The target is the archaeal small ribosomal subunit protein uS10.

Target sequence: MKSYIKIRLEADNPEELQYVIDQIMQVAQAYNMKVVGPVPLPTKELKIVTRRTPCGDGSDTYETWRKRIRKRYITIYGDDKSIRNLLKIKVPPTVYIKIKMGQNKAK

Starting nanobody, numbered sequentially along the chain: QVQLVESGGGLVQTGDSLRLSCAASGRTDSLSLMGWFRQAPGKERELVAAIVILVGETYYADFAKGRFTISRDNAKNMLYLRMSSLKPEDTAVYYCAADEEVNLPRIYTDYAYWGQGTQVTVSS

Predicted starting complex, target first:
Amino acid sequence: MKSYIKIRLEADNPEELQYVIDQIMQVAQAYNMKVVGPVPLPTKELKIVTRRTPCGDGSDTYETWRKRIRKRYITIYGDDKSIRNLLKIKVPPTVYIKIKMGQNKAK
Amino acid sequence: QVQLVESGGGLVQTGDSLRLSCAASGRTDSLSLMGWFRQAPGKERELVAAIVILVGETYYADFAKGRFTISRDNAKNMLYLRMSSLKPEDTAVYYCAADEEVNLPRIYTDYAYWGQGTQVTVSS
């Protein structure tokens, strides 16, 4: 193995996140690339508390909106030609992908 | 950390060709992505072309397909943009840019490192 690709995935929709992960795994398997992960990273939770218009006696109604941003980290090892195929996956607009590439000189 | 210096701009005629160069220096081994952007007066900066360093995969804006070619000389840390069949609409400041990461599927304007730009003017 001469090269690696580190993939960080973030999404609030778990089904779309899994769809992208499944594509990555399928490409890695088809080209016999070694996969480490997916490793879940801490989920970022965004809370928005809104006060609804008061509607009479003692009815203080609050709406809590929670958005959970799920994060995954995947490292894949392979040659340059195999890794190129990972750049061609289809990514829904709700999934954020950041990729860092390099060559492993260890050992 | 990474310094980018463009050259090769100038005044040319419609239909001419021109090659822009970008010299990268500093910690270039951390880069994953390089590209060319342009900005015409009164317009937003837009991607022209990008190249993924490790694998050589290239991306082109629609207006650039068939006319412009991005390439890289890894030994010299040089990025090139060959522009052919130039039109007055291609008049802009052209910027070399680089980033340590690739965002998929979009290659967009928030690269980490930028050059100062080189002016390309295409007269009719």

All structures here are computer models, and every effect on binding is predicted from them rather than measured.

## Candidate 1

Leu54Ile, Tyr59Leu and Val102Ala are evaluated together, and the result is predicted to bind far more loosely than the starting design, which remains the incumbent. Originally, binder Leu54 rests against target Asp80, Met101 and Gln103, Tyr59 grazes target Leu87, and Val102 shares a backbone hydrogen bond with target Ile99. The candidate cannot be placed reliably, so there are no new contacts to compare.

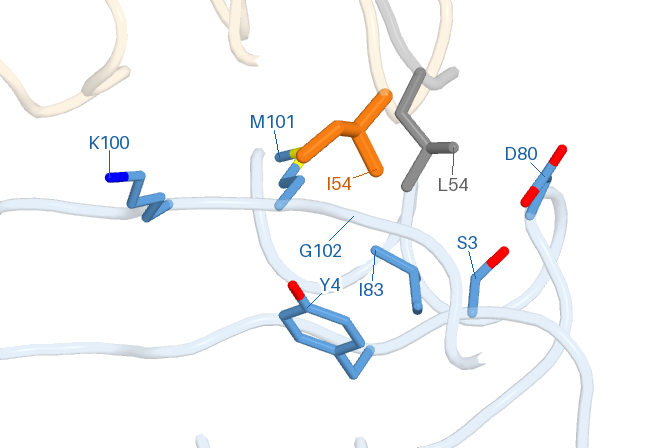
Leu54Ile overlaid on the earlier pose near target Asp80 and Met101, with the old side chain gray, the new one orange and target residues blue. The close-ups each come from a single predicted structure, whose polar contacts are dashed; a bond that most other predictions lack is treated as absent in the text.

## Candidate 2

The short version for Leu104Ile: binding is predicted to worsen. Both side chains touch target Leu87 and Ile99, and the backbone hydrogen bond to target Ile97 survives. The contacts do not explain the loss, and the incumbent stays.

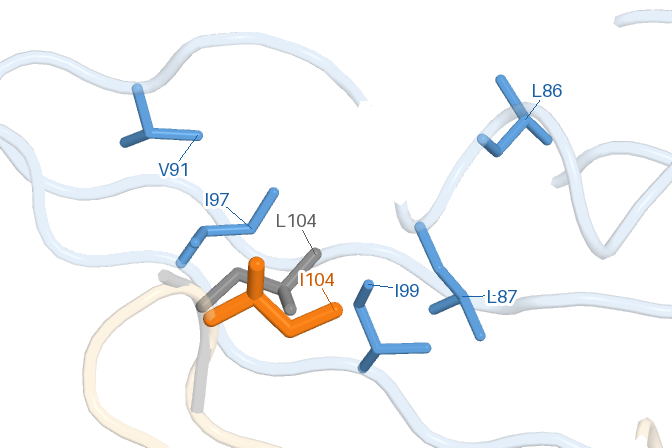
Leu104Ile beside target Leu87, Ile97 and Ile99.

## Candidate 3

The combination of Ser32Asp, Glu57Leu and Pro105Asn is worth a look, because it improves predicted binding. In the binder's CDR1 loop, Asp32 keeps serine's hydrogen bond to the target Met101 backbone, adds a salt bridge to target Lys100 and packs against both residues. In CDR2, Leu57 gives up glutamate's salt bridge to target Arg84 and lies against target Leu87 and Lys88.

In CDR3, Asn105 trades proline's contact with target Val91 for hydrogen bonds to the target backbone at Val95 and Ile97. Any of these changes could contribute, and all three pass into the new incumbent.

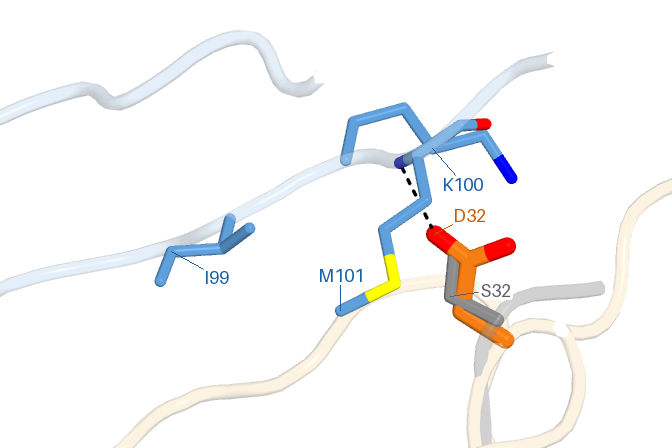
Ser32Asp beside target Lys100 and Met101.

## Candidate 4

The Leu104Phe variant's affinity is estimated to be far below the incumbent's. Binder Leu104 sits against target Ile97 and Ile99, whereas the phenylalanine version finds no dependable binding position. Both residues are hydrophobic, so the ring may simply be too bulky or rigid for this patch.

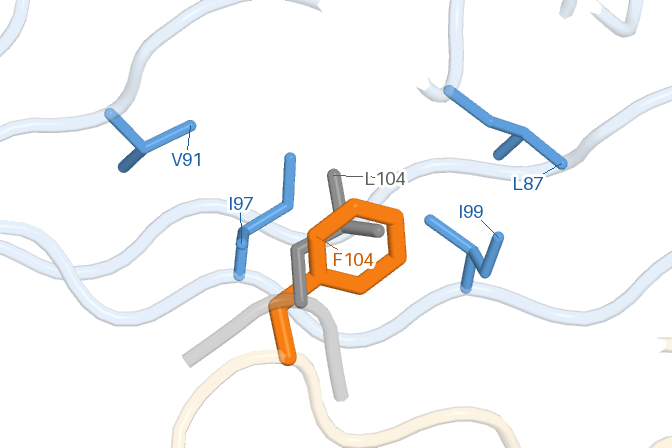
Leu104Phe among target Leu87, Val91, Ile97 and Ile99.

## Candidate 5

The binding prediction for Leu57Ser, Val102Trp and Arg106Lys is a large loss. In the incumbent, Leu57 contacts target Leu87 and Lys88, Val102 contacts target Met101, and Arg106 only brushes target Tyr96. Serine may remove useful packing and tryptophan may crowd the backbone pairing with target Ile99, but the new model is too uncertain to say.

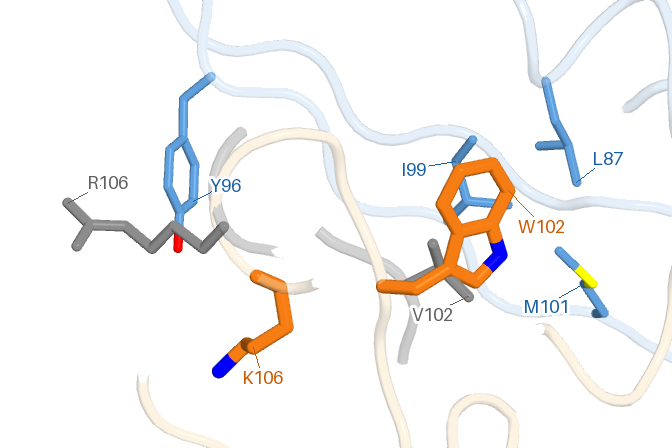
Val102Trp and Arg106Lys overlaid on the earlier pose near target Tyr96, Ile99 and Met101.

## Candidate 6

Tyr59Val, Asn103Ser and Leu104Lys are under evaluation, and the resulting binder is predicted to be much weaker than the incumbent. Binder Asn103 had touched target Lys98, and the candidate has no credible placement. Putting a charged lysine against target Ile97 and Ile99 is a plausible cause, though it is not tested alone.

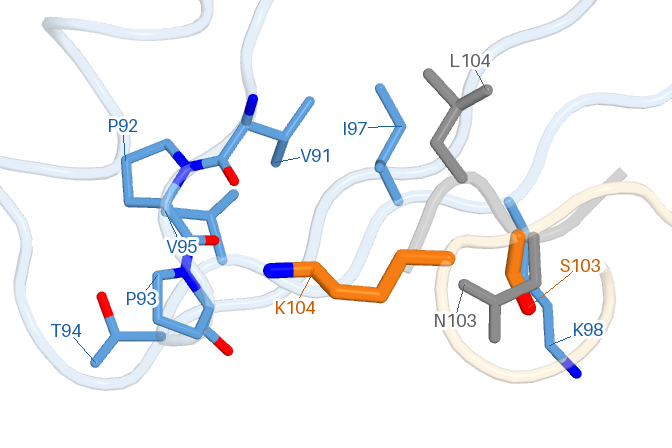
Leu104Lys and Asn103Ser overlaid on the earlier pose near target Val91, Ile97 and Lys98.

## Candidate 7

In brief, for Tyr59Phe, Asn105Thr and Arg106Tyr: little change in binding is expected. Binder Thr105 keeps the hydrogen bonds to the target backbone at Val95 and Ile97 and adds packing with target Val91 and Pro93. Tyr106 leans on target Tyr96 and bonds to the target Pro93 backbone, while Phe59 makes no lasting contact. Extra contacts need not mean a better design, and the incumbent stays.

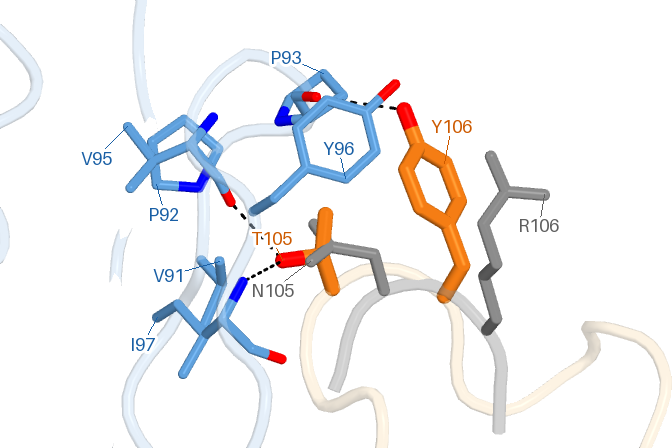
Asn105Thr and Arg106Tyr beside target Pro93, Val95, Tyr96 and Ile97.

## Candidate 8

Val55Leu, Leu57Met and Asn103Ile deserve a look, because together they sharply impair predicted binding. The incumbent's Val55 fits against Asp80, Ile83 and Arg84 on a target helix, and its backbone bonds to that arginine. Leucine might overfill the space, but with three substitutions and no trustworthy complex, the cause stays open.

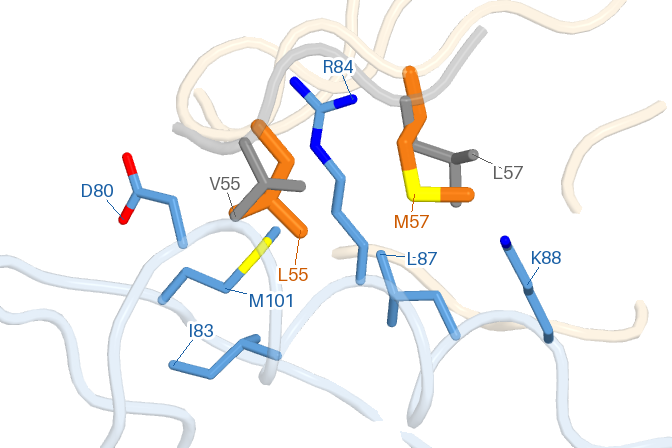
Val55Leu and Leu57Met beside target Asp80, Arg84, Leu87 and Lys88.

## Candidate 9

The affinity of the Asn105Pro variant is estimated to be lower than the incumbent's. Restoring proline recovers contact with target Val91 but forfeits the hydrogen bonds to the target backbone at Val95 and Ile97. This isolates one substitution from candidate 3 and supports keeping asparagine, probably because its amide can donate hydrogen bonds and proline cannot.

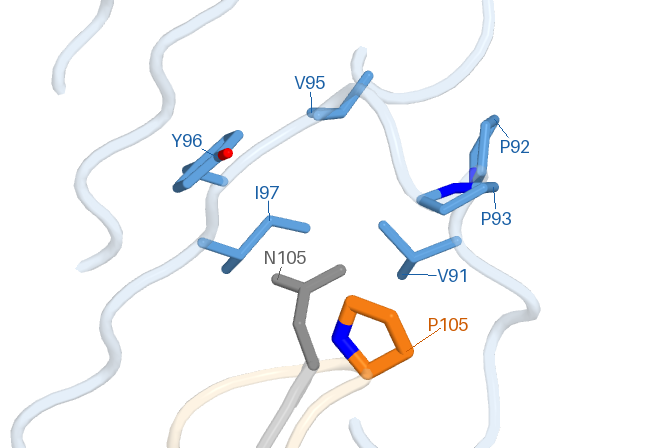
Asn105Pro beside target Val91, Val95 and Ile97.

## Candidate 10

For Asp32Ser, Asn103Thr and Asn105Asp, the computed verdict is a large loss of binding. No reliable complex emerges, so the explanation is inferred. Serine lacks the charge that pairs with target Lys100, and aspartate at binder position 105 cannot donate hydrogen bonds to the target's backbone carbonyls.

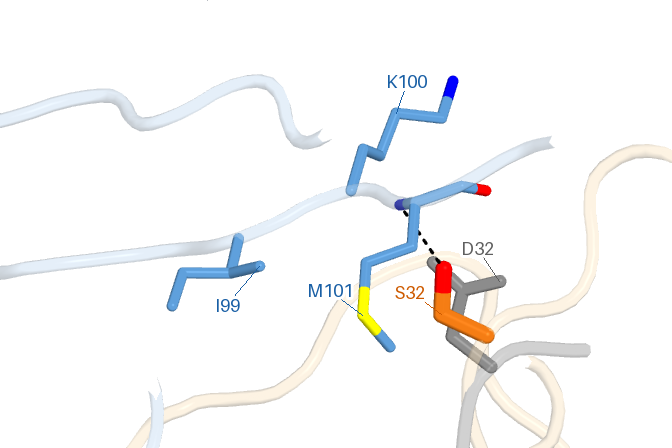
Asp32Ser beside target Ile99, Lys100 and Met101.

## Candidate 11

Here Asp32Arg, Val52Ala and Glu101Phe are evaluated, and the modelled binder is far looser than the incumbent. The substitutions remove the acidic partners of target Lys100 and Arg8 and shorten a side chain that touches target Met101. The new arginine may also repel target Lys100, although its position is uncertain.

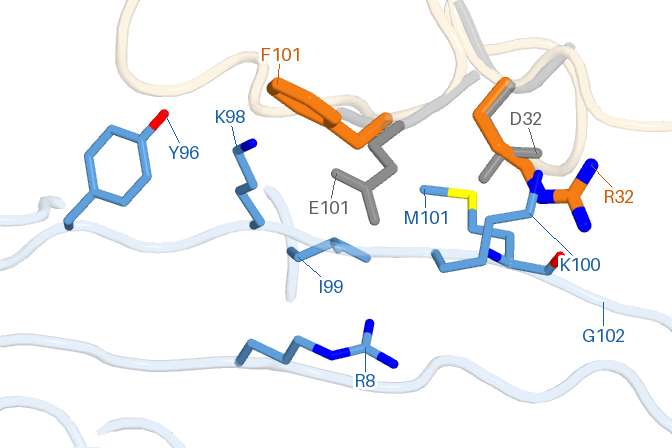
Glu101Phe and Asp32Arg overlaid on the earlier pose near target Arg8, Lys98 and Lys100.

## Candidate 12

The short version for Asn103Asp: better binding is predicted, making this the incumbent. Both residues lie against target Lys98. A negative charge plausibly suits that lysine, although no salt bridge appears.

Nearby, binder Glu101 regains contact with target Lys98, and Asn105 gains packing with target Val91 and a hydrogen bond to the target Pro92 backbone. Binder Leu104 and Asn105 both lose their hydrogen bonds to target Ile97, which suggests those particular bonds are dispensable.

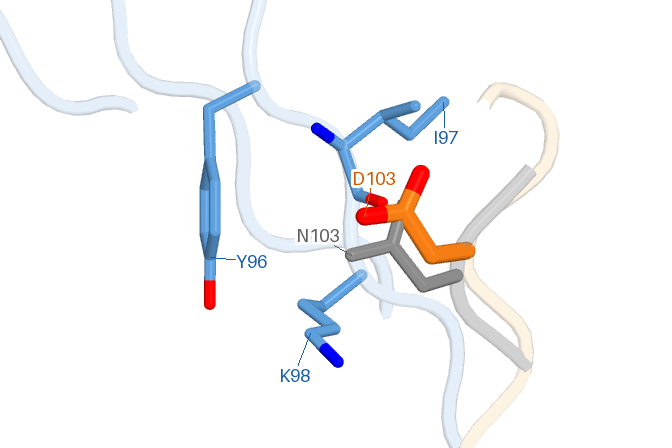
Asn103Asp beside target Tyr96, Ile97 and Lys98.

## Candidate 13

Gly56Glu, Val102Ile and Leu104Ile merit attention, because together they strengthen predicted binding. Binder Glu56 only skims target Arg84. Ile102 keeps the backbone bond to target Ile99 while its packing shifts from target Met101 to Leu87. Ile104 retains target Leu87 and Ile99 and exchanges target Ile97 for Ile89.

All three enter the new incumbent, and none can be credited separately. Leu104Ile alone was unfavorable in candidate 2, so either its effect depends on its neighbors or the other substitutions outweigh it.

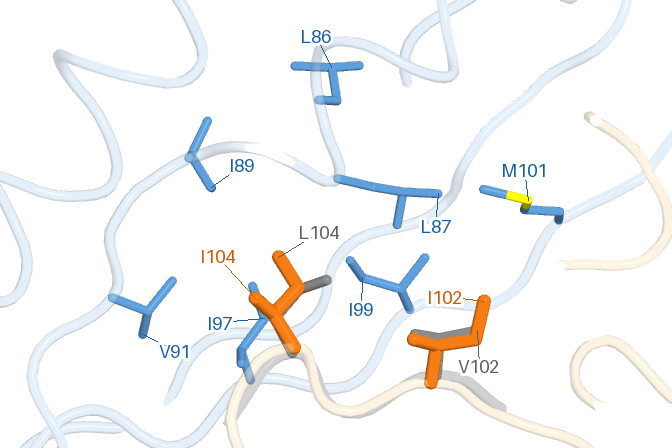
Leu104Ile and Val102Ile among target Leu87, Ile89, Ile99 and Met101.

## Candidate 14

With Leu57Gly, Tyr59Phe and Ile102Thr, estimated affinity falls far below the incumbent's. Binder Leu57 and Ile102 both press against target Leu87. Deleting one side chain and making the other smaller and polar probably uncovers that leucine, though the candidate yields no convincing structure to check.

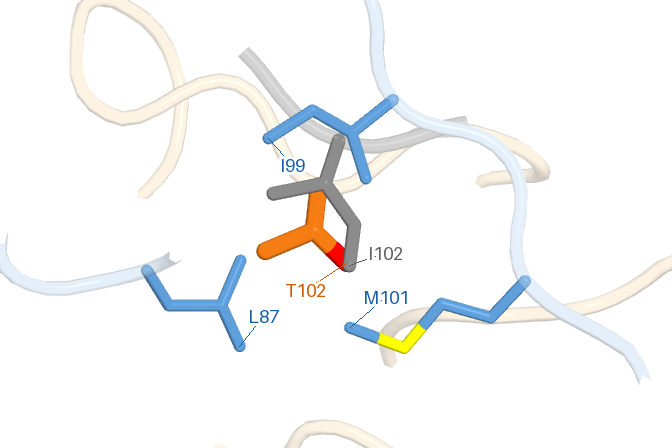
Ile102Thr overlaid on the earlier pose near target Leu87, Ile99 and Met101.

## Candidate 15

The call for Asp32Gly, Glu101Leu and Asn105Phe is a large predicted loss of binding. In the incumbent, these positions supply salt bridges to target Lys100 and Arg8 and a hydrogen bond to the target backbone, now at Val91. The new arrangement is unresolved, but none of the replacements has a side chain able to make those interactions.

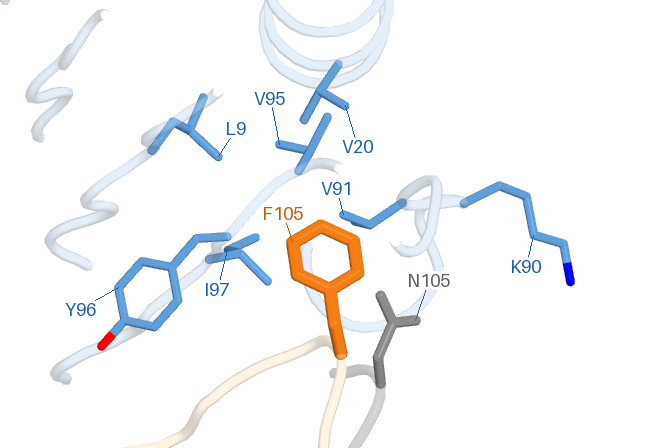
Asn105Phe overlaid on the earlier pose near target Val91, Val95 and Ile97.

## Candidate 16

Evaluating Leu54Phe, Glu56Asp and Asn105Tyr gives a binder expected to hold the target much more loosely than the incumbent does. Binder Leu54 had lain along target Met101, Gly102 and Gln103, with Asn105 bonded to target Val91. Aromatic rings may be too large at either site, but no secure placement is available to confirm it.

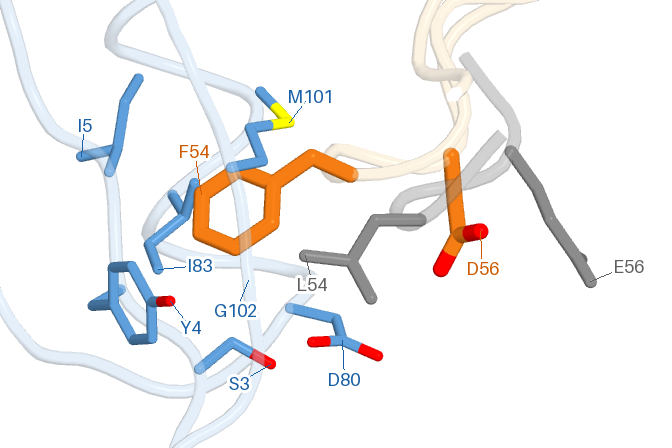
Leu54Phe and Glu56Asp overlaid on the earlier pose near target Asp80, Met101 and Gly102.

## Candidate 17

In short, for Asp32Asn, Val52Asp and Asn105Leu: much worse binding is predicted. The candidate has no well-defined position on the target. It removes the charge facing target Lys100, puts an acid against hydrophobic target Leu87 and Met101, and loses the amide that bonds to target Val91. Any of these could be responsible.

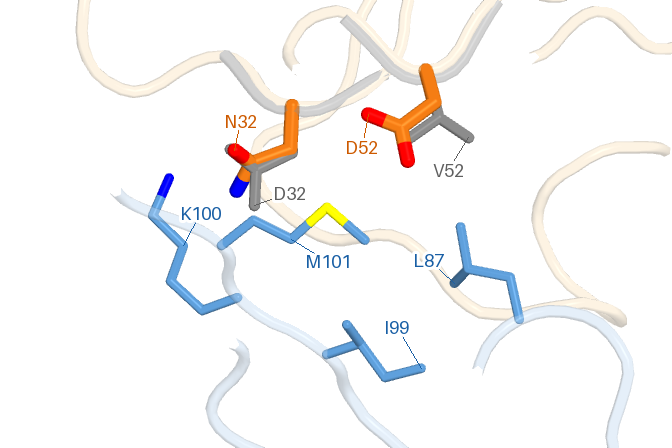
Asp32Asn and Val52Asp overlaid on the earlier pose near target Leu87, Lys100 and Met101.

## The resulting design

The best design is candidate 13, which carries Ser32Asp, Gly56Glu, Glu57Leu, Val102Ile, Asn103Asp, Leu104Ile and Pro105Asn. It is predicted to bind far better than the starting nanobody, with moderate confidence in the modelled interface.

Final sequence: QVQLVESGGGLVQTGDSLRLSCAASGRTDSLDLMGWFRQAPGKERELVAAIVILVELTYYADFAKGRFTISRDNAKNMLYLRMSSLKPEDTAVYYCAADEEIDINRIYTDYAYWGQGTQVTVSS

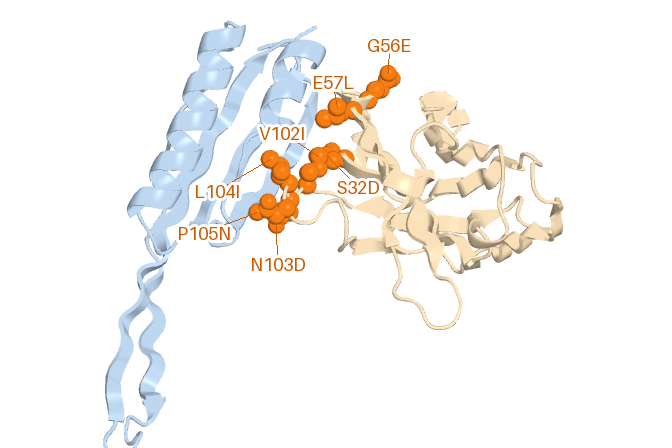
The final complex, with the target pale blue, the binder pale orange and side chains that differ from the start as orange spheres.

The predictions favor acidic binder residues facing the target's basic strand residues: Asp32 by target Lys100, Glu101 by target Arg8 and Asp103 by target Lys98. They also favor medium-sized aliphatic side chains at binder positions 52, 54, 55, 57, 102 and 104, covering the surface around target Leu87, Ile99 and Met101, with the backbone of position 102 paired to target Ile99. Binder position 105 appears to suit a small hydrogen-bond donor, asparagine or perhaps threonine.

The clearest things to avoid are phenylalanine at 104 and proline at 105, each tested alone. Evidence from combined substitutions also argues, less firmly, against removing the salt bridges or putting charged, polar or bulky residues into the hydrophobic patch.